Interviewer: This site on a bacterial DUF1902 domain-containing protein sets an exposed strand beside a helix that mixes leucines with charged side chains. How does a nanobody satisfy both greasy and polar neighbors?

The target: MERPTSHGVYEILAQWDREAGVWVAESEDVPGLVAEADSPNVLAQKLRTLIPELLELNGVPSDRTARFHVRYQHEDSDVLAF

The starting nanobody: QVQLVESGGGLVQAGGSLRLSCAASGFTSDYVTRGWYRQAPGKQRELVAAIVDDDFIAYADFVKGRFTISRGNAKNTVYLQMNSLSVEDTAVYYCATGSDISVRPAYMDYWGQGTQVTVSS

Predicted starting complex, target first:
Amino acid sequence: MERPTSHGVYEILAQWDREAGVWVAESEDVPGLVAEADSPNVLAQKLRTLIPELLELNGVPSDRTARFHVRYQHEDSDVLAF
Amino acid sequence: QVQLVESGGGLVQAGGSLRLSCAASGFTSDYVTRGWYRQAPGKQRELVAAIVDDDFIAYADFVKGRFTISRGNAKNTVYLQMNSLSVEDTAVYYCATGSDISVRPAYMDYWGQGTQVTVSS
């Protein structure tokens, strides 16, 4: 069985890449996905189209109840001045 | 009319590396997908890696981080860096481009002639 989740939800993590200036998305539930986009809206639109294609091409049966969920992570840190 | 020319294939020992290049010529203001596909004898042509809309990259599961697709500075060239090659990677590798947002082989409009990659044990 190659279905990655028991709840029918594919989890995507999008992290901000400061060097490249884009959001970079990957997922343990969608193997082989590496996506970049300038904004969350553009990323989500491409994921909606391309995730089903990538899953099919990798032999995962279609599931009309499947959903995806994207978590966007942007971390900042700096030195505190006293 | 777009023409695609692959280069960089050849014979390599397992564990080795190759870099494939695909040069495009001709007018194609509408293409949004450029990718690499491969076909081993007796198998269907399958996705290896593709760039969609210049900022979305998809890899087939079997790549497992070993290959990297990239664009060259001469905007009509795309590369496939292939590392940690194994016998299972032996195939003809094709460059393709299409006008739809899709990575499916059936949606590609233009194909190169292919370049042979042979990995020996």

Designer: Every structure and binding outcome here is predicted, not measured. Replacements are always in the binder, numbered sequentially rather than by an antibody scheme.

Interviewer: The first trial changes aspartate 55 to leucine, serine 102 to leucine and arginine 104 to glutamine. Asp55 bonds to target Glu36 and Lys46, Ser102 to Glu53, and Arg104 to Glu53 and Glu56. Stronger or weaker?

Designer: Weaker, by prediction, with no reliable pose. Losing salt bridges and a hydrogen bond together probably costs too much.

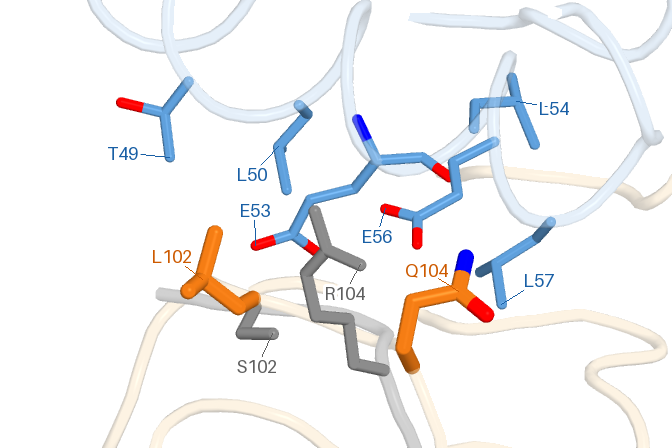
Arginine 104 to glutamine and serine 102 to leucine, overlaid on the earlier pose near target Glu53 and Glu56, with old side chains gray, new ones orange and target residues blue. The close-ups each come from a single predicted structure, whose polar contacts are dashed; only those that persist from model to model count as bonds in the text.

Interviewer: Take aspartate 55 to tryptophan, phenylalanine 56 to tyrosine and valine 103 to isoleucine. Phe56, in CDR2, nestles among target Leu33, Ala35, Lys46, Leu47 and Leu50; Val103, in CDR3, meets target Glu53 and Leu57. Does the hold change?

Designer: Yes, it is predicted to loosen, and placement becomes uncertain. Tyrosine may suit that largely greasy pocket poorly, though it isn't tested alone.

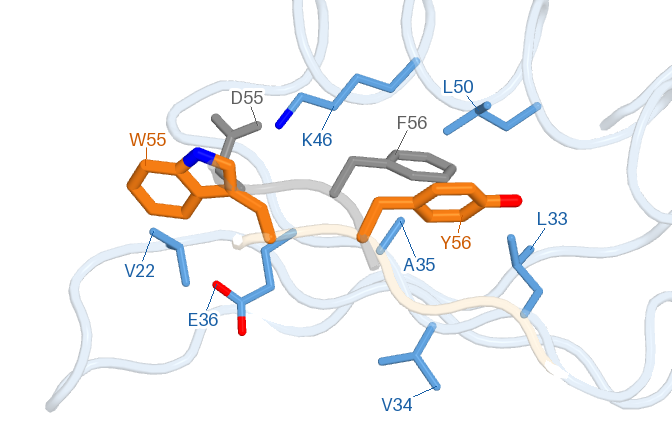
Phenylalanine 56 to tyrosine and aspartate 55 to tryptophan, near target Glu36 and Lys46.

Interviewer: What are valine 103 to isoleucine and arginine 104 to leucine likely to do? Both positions face the target helix, where the arginine makes its salt bridges.

Designer: Likely enhance predicted binding, making this the best design so far. Ile103 adds packing against target Glu53 and Leu54, while Leu104 lies against Glu53 and Leu57. Covering the helix's leucines apparently outweighs the lost charge pairs.

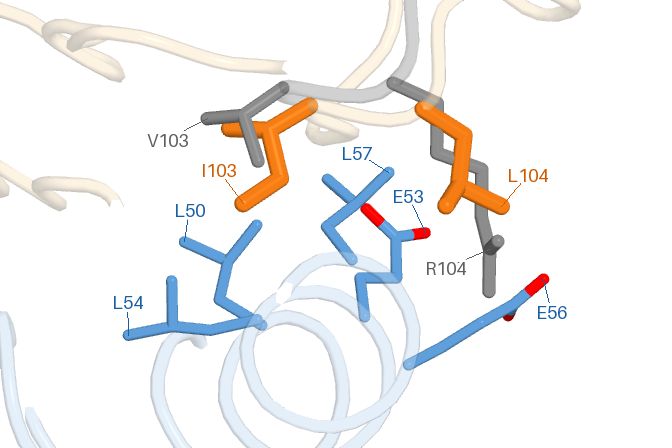
Valine 103 to isoleucine and arginine 104 to leucine, near target Glu53, Leu54 and Leu57.

Interviewer: From there, try phenylalanine 56 to tyrosine, leucine 104 to alanine and proline 105 to methionine. The first two contact the pocket and helix; Pro105 grazes target Leu57. A stronger or weaker binder?

Designer: Much weaker in the prediction, without a settled pose. Alanine probably surrenders helix coverage, and tyrosine is again a suspect.

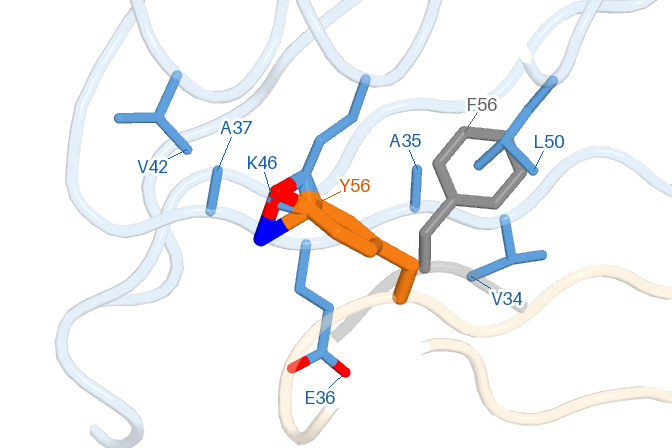
Phenylalanine 56 to tyrosine, near target Ala35, Lys46 and Leu50.

Interviewer: Suppose we change aspartate 53 to lysine, tyrosine 59 to leucine and leucine 104 to alanine. Asp53 pairs with target Lys46, and Tyr59 rests on target Gly32 and Val34. Does it hold differently?

Designer: Yes, its predicted hold drops sharply, leaving no dependable pose. Lysine facing lysine may repel, compounding any lost packing.

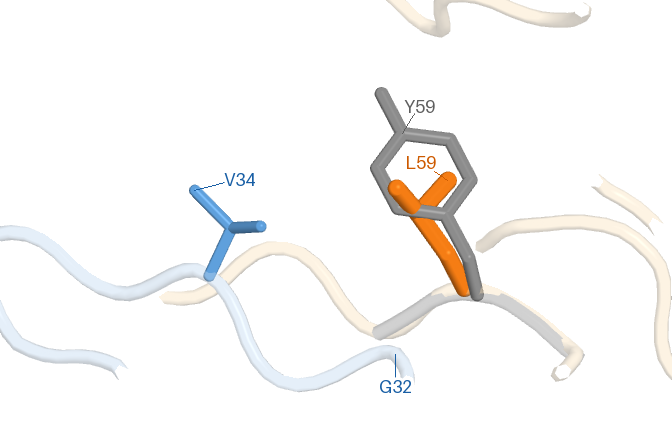
Tyrosine 59 to leucine, overlaid on the earlier pose near target Gly32 and Val34.

Interviewer: What should aspartate 55 to glycine, phenylalanine 56 to isoleucine and leucine 104 to arginine do? The originals touch target Glu36 and Lys46, the pocket, and the helix, respectively.

Designer: Likely nothing to computed binding, so they aren't kept. Gly55 retains the backbone bond to target Glu36, Ile56 fills part of the pocket, and Arg104 regains its salt bridges. Gains and losses may cancel.

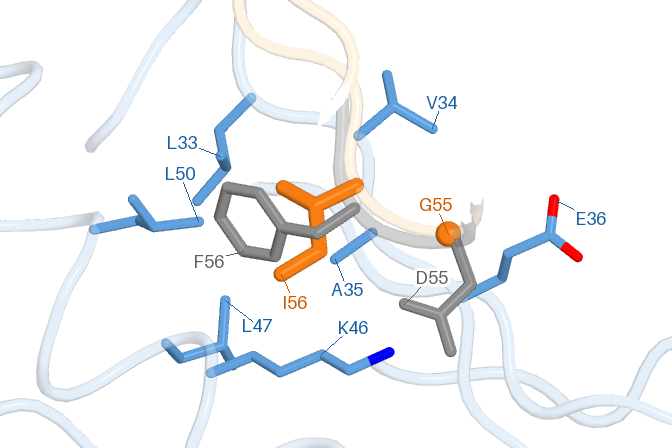
Phenylalanine 56 to isoleucine and aspartate 55 to glycine, near target Ala35, Glu36 and Lys46.

Interviewer: Now aspartate 55 to glutamate, isoleucine 101 to leucine and proline 105 to serine. Asp55 pairs with target Lys46, Ile101 meets target Leu50, and Pro105 skims the helix. Stronger or weaker?

Designer: Far weaker, as modelled, with no trustworthy placement. The contacts don't explain so large a drop, though losing proline might loosen CDR3.

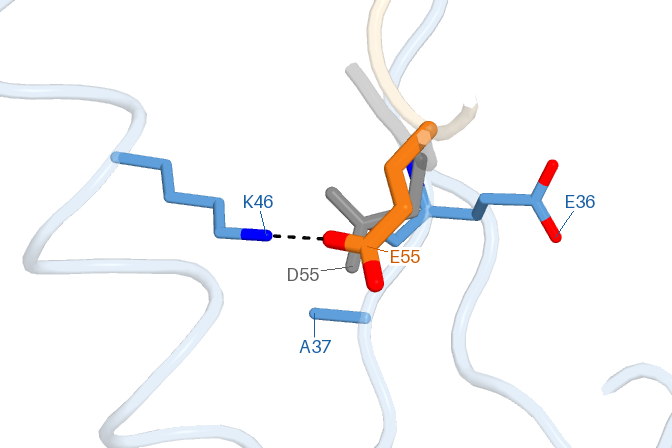
Aspartate 55 to glutamate, near target Glu36, Ala37 and Lys46.

Interviewer: Consider phenylalanine 56 to serine in the pocket, isoleucine 57 to alanine and isoleucine 101 to valine. Ile57 lies against target Val34, and Ile101 against Leu50. Any difference in hold?

Designer: Yes, it is predicted to hold better, and all three carry forward. Ser56 hydrogen-bonds to target Glu36's backbone as binder Asp55 loses its own bond there. Ala57 keeps the backbone bond to target Val34, and Val101 touches target Thr49 and Leu50. The serine's bond may offset lost packing, but no replacement can be credited individually.

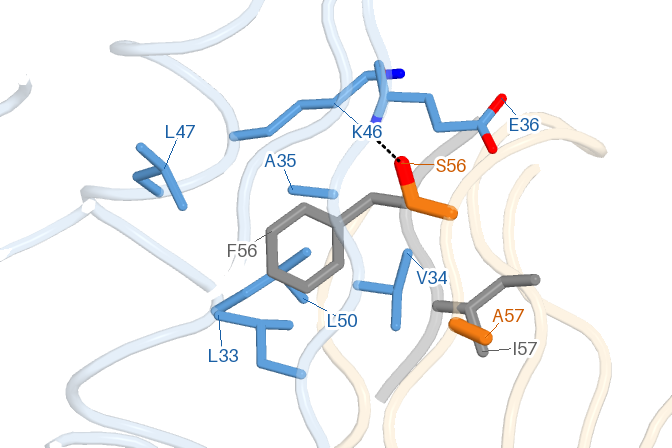
Phenylalanine 56 to serine and isoleucine 57 to alanine, near target Val34, Ala35 and Glu36.

Interviewer: What is valine 52 to aspartate likely to do? That CDR2 valine only brushes target Leu50.

Designer: Enhance binding, the prediction says, and it is kept. Asp52 forms a salt bridge with target Lys46. Binder Asp54 and Ser56 also engage that lysine, while Asp53 releases it. Surrounding its positive charge with polar partners probably explains the gain.

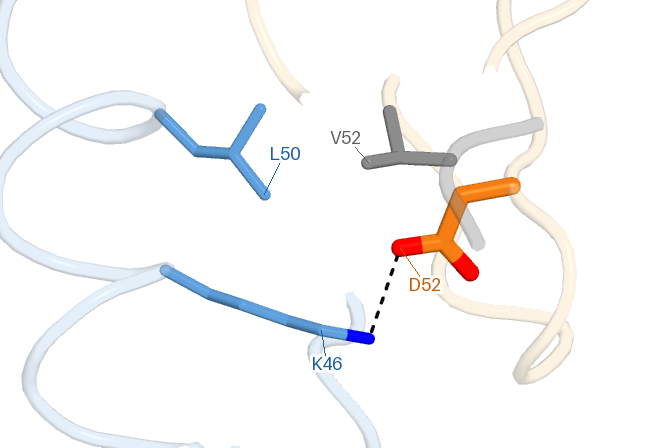
Valine 52 to aspartate, near target Lys46 and Leu50.

Interviewer: And isoleucine 103 to phenylalanine? Ile103 now sits against target Leu50, Glu53, Leu54 and Leu57. Stronger or weaker?

Designer: Much weaker, by prediction. Phe103 keeps the backbone bond to target Glu53 but packs only against Leu50, and binder Val101 loses target Thr49. The rigid ring seems to fit this surface less well than a branched chain.

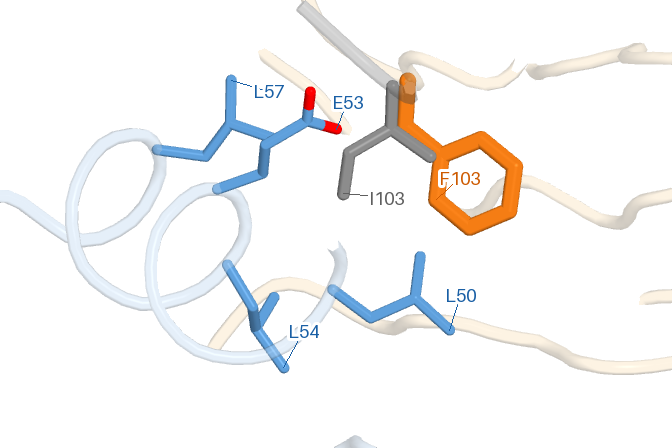
Isoleucine 103 to phenylalanine, near target Leu50, Glu53, Leu54 and Leu57.

Interviewer: Take aspartate 55 to glutamate and tyrosine 59 to phenylalanine. Asp55 now just grazes target Val34 and Glu36; Tyr59 rests on target Gly32, with a bond between their backbones. Does the hold change?

Designer: Not really; the modelled hold and contacts stay about the same, and neither is kept. Tyrosine's hydroxyl appears dispensable.

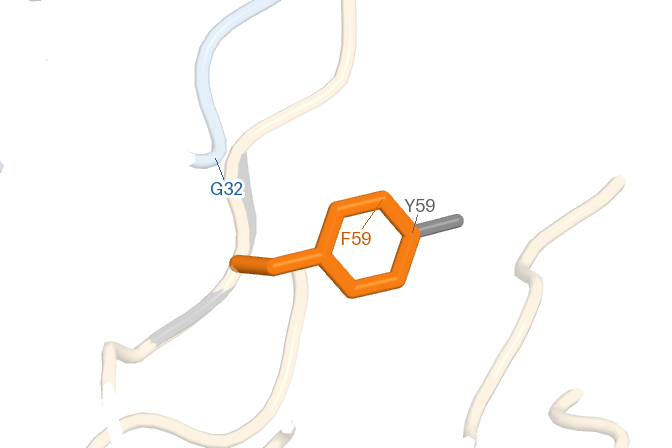
Tyrosine 59 to phenylalanine, beside target Gly32.

Interviewer: What might serine 56 to isoleucine, alanine 57 to leucine and leucine 104 to arginine do? Ser56 bonds to target Glu36 and Lys46, Ala57 to Val34, and Leu104 covers the helix.

Designer: Greatly diminish expected binding, leaving the pose unresolved. Ile56 and Arg104 are tolerated in an earlier trial, so perhaps the interface now relies on serine's bonds, or the leucine crowds the strand.

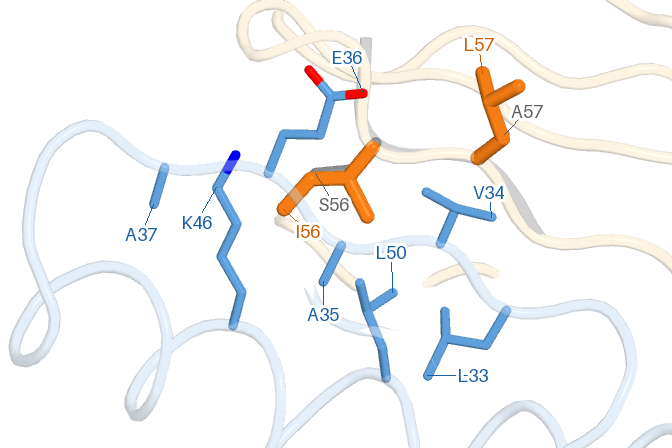
Serine 56 to isoleucine and alanine 57 to leucine, overlaid on the earlier pose near target Val34, Glu36 and Lys46.

Interviewer: Try aspartate 55 to glutamine, serine 56 to threonine and alanine 58 to glycine. The first two border the strand, and Ala58 touches target Leu54. Stronger or weaker?

Designer: Far weaker, as computed. Thr56 preserves serine's bonds and Gln55 stays peripheral, but Gly58 scarcely reaches target Leu54, and binder Asp61 loses a hydrogen bond to target Asn58. Glycine's flexibility and missing methyl may contribute.

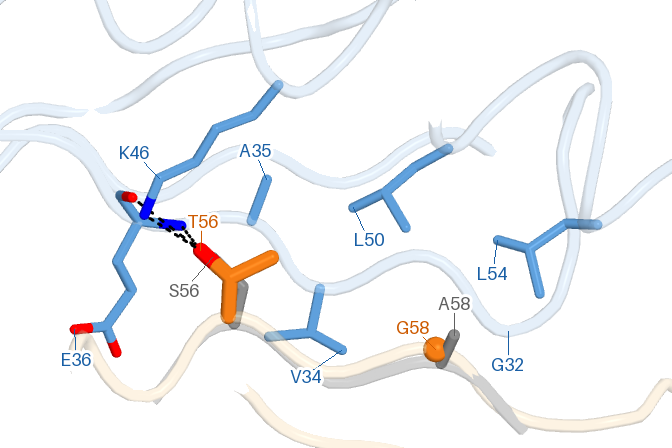
Serine 56 to threonine and alanine 58 to glycine, near target Glu36, Lys46 and Leu54.

Interviewer: With serine 56 to asparagine alone, where serine meets target Ala35, Glu36 and Lys46, does it hold differently?

Designer: Yes, it loses much of its predicted hold, and no clear pose emerges. Asparagine is polar too, so size and bonding geometry probably matter.

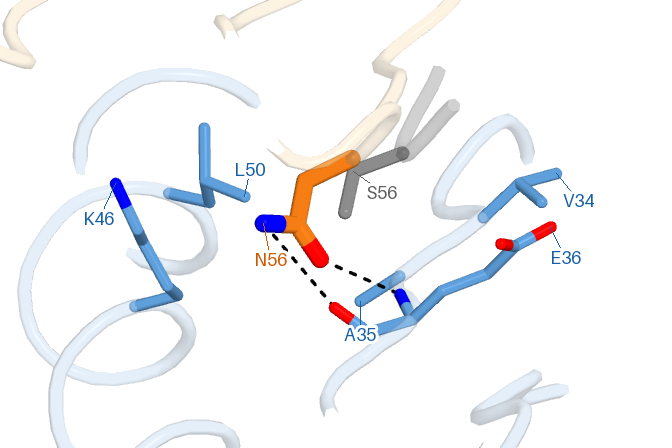
Serine 56 to asparagine, near target Ala35, Glu36 and Lys46.

Interviewer: What should aspartate 55 to asparagine, serine 56 to tryptophan and tyrosine 59 to asparagine do? The originals line the target from Gly32 to Glu36.

Designer: Sharply diminish modelled binding, with placement in doubt. Tryptophan probably cannot reproduce serine's bonds, and position 59 loses its ring.

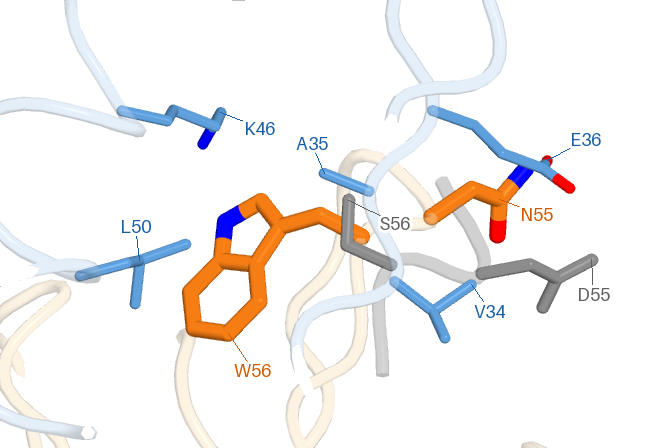
Serine 56 to tryptophan and aspartate 55 to asparagine, near target Ala35, Glu36 and Lys46.

Interviewer: Consider aspartate 52 to tyrosine, tyrosine 59 to threonine and isoleucine 103 to histidine. These contact target Lys46, Gly32 and the helix leucines, respectively. Stronger or weaker?

Designer: Much weaker in the prediction, with no convincing pose. Removing a salt bridge while setting a polar ring against leucines could hurt twice.

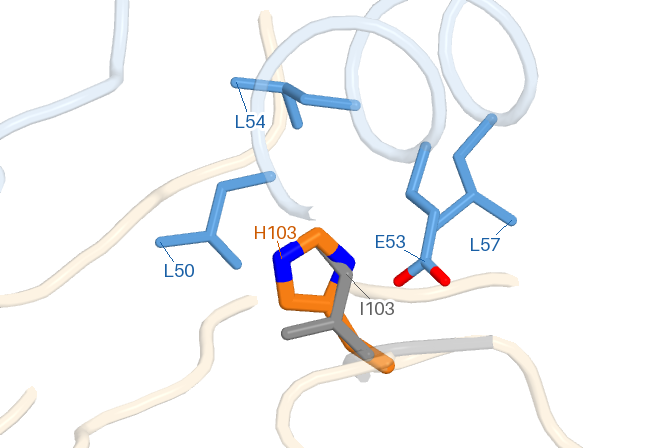
Isoleucine 103 to histidine, overlaid on the earlier pose near target Leu50, Leu54 and Leu57.

Interviewer: Suppose we change alanine 57 to arginine, tyrosine 59 to asparagine and serine 102 to tyrosine. They bond to target Val34, Gly32 and Glu53, respectively. Does the hold change?

Designer: Yes, the computed hold falls steeply, and the pose is uncertain. Added bulk or the lost ring at 59 may disturb the fit; the causes can't be separated.

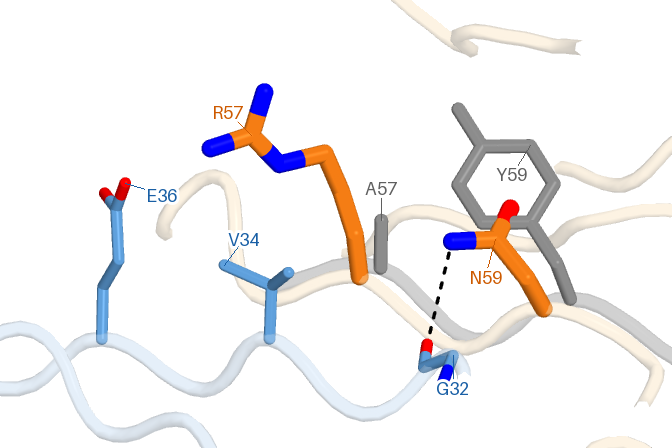
Tyrosine 59 to asparagine and alanine 57 to arginine, near target Gly32, Val34 and Glu36.

Interviewer: Which design comes out best?

Designer: The one carrying Asp52, Ser56, Ala57, Val101, Ile103 and Leu104, predicted to bind far better than the start.

Its sequence: QVQLVESGGGLVQAGGSLRLSCAASGFTSDYVTRGWYRQAPGKQRELVAAIDDDDSAAYADFVKGRFTISRGNAKNTVYLQMNSLSVEDTAVYYCATGSDVSILPAYMDYWGQGTQVTVSS

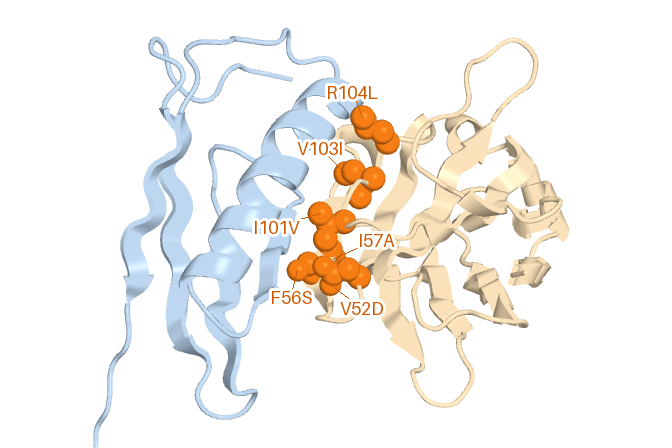
The final complex, with the target pale blue, the binder pale orange and side chains that differ from the start as orange spheres.

Interviewer: So what does this target want from a binder?

Designer: Along the strand, the predictions favor backbone bonds from binder positions 57 and 59 to target Val34 and Gly32, with alanines at 57 and 58 and an aromatic ring at 59. Around target Lys46, they favor aspartates at 52 and 54 and a small serine at 56. Against the helix, they favor aliphatic side chains at 101, 103 and 104, with Ser102 bonding to target Glu53. Framework Leu47 and Asp61 add contacts with target Leu57 and Asn58.

The clearest things to avoid are phenylalanine at 103 and asparagine at 56, each unfavorable alone. Lysine at 53, glycine at 58, nonaromatic residues at 59, alanine at 104 and losing Pro105 also look risky, but appear only in combination with other replacements.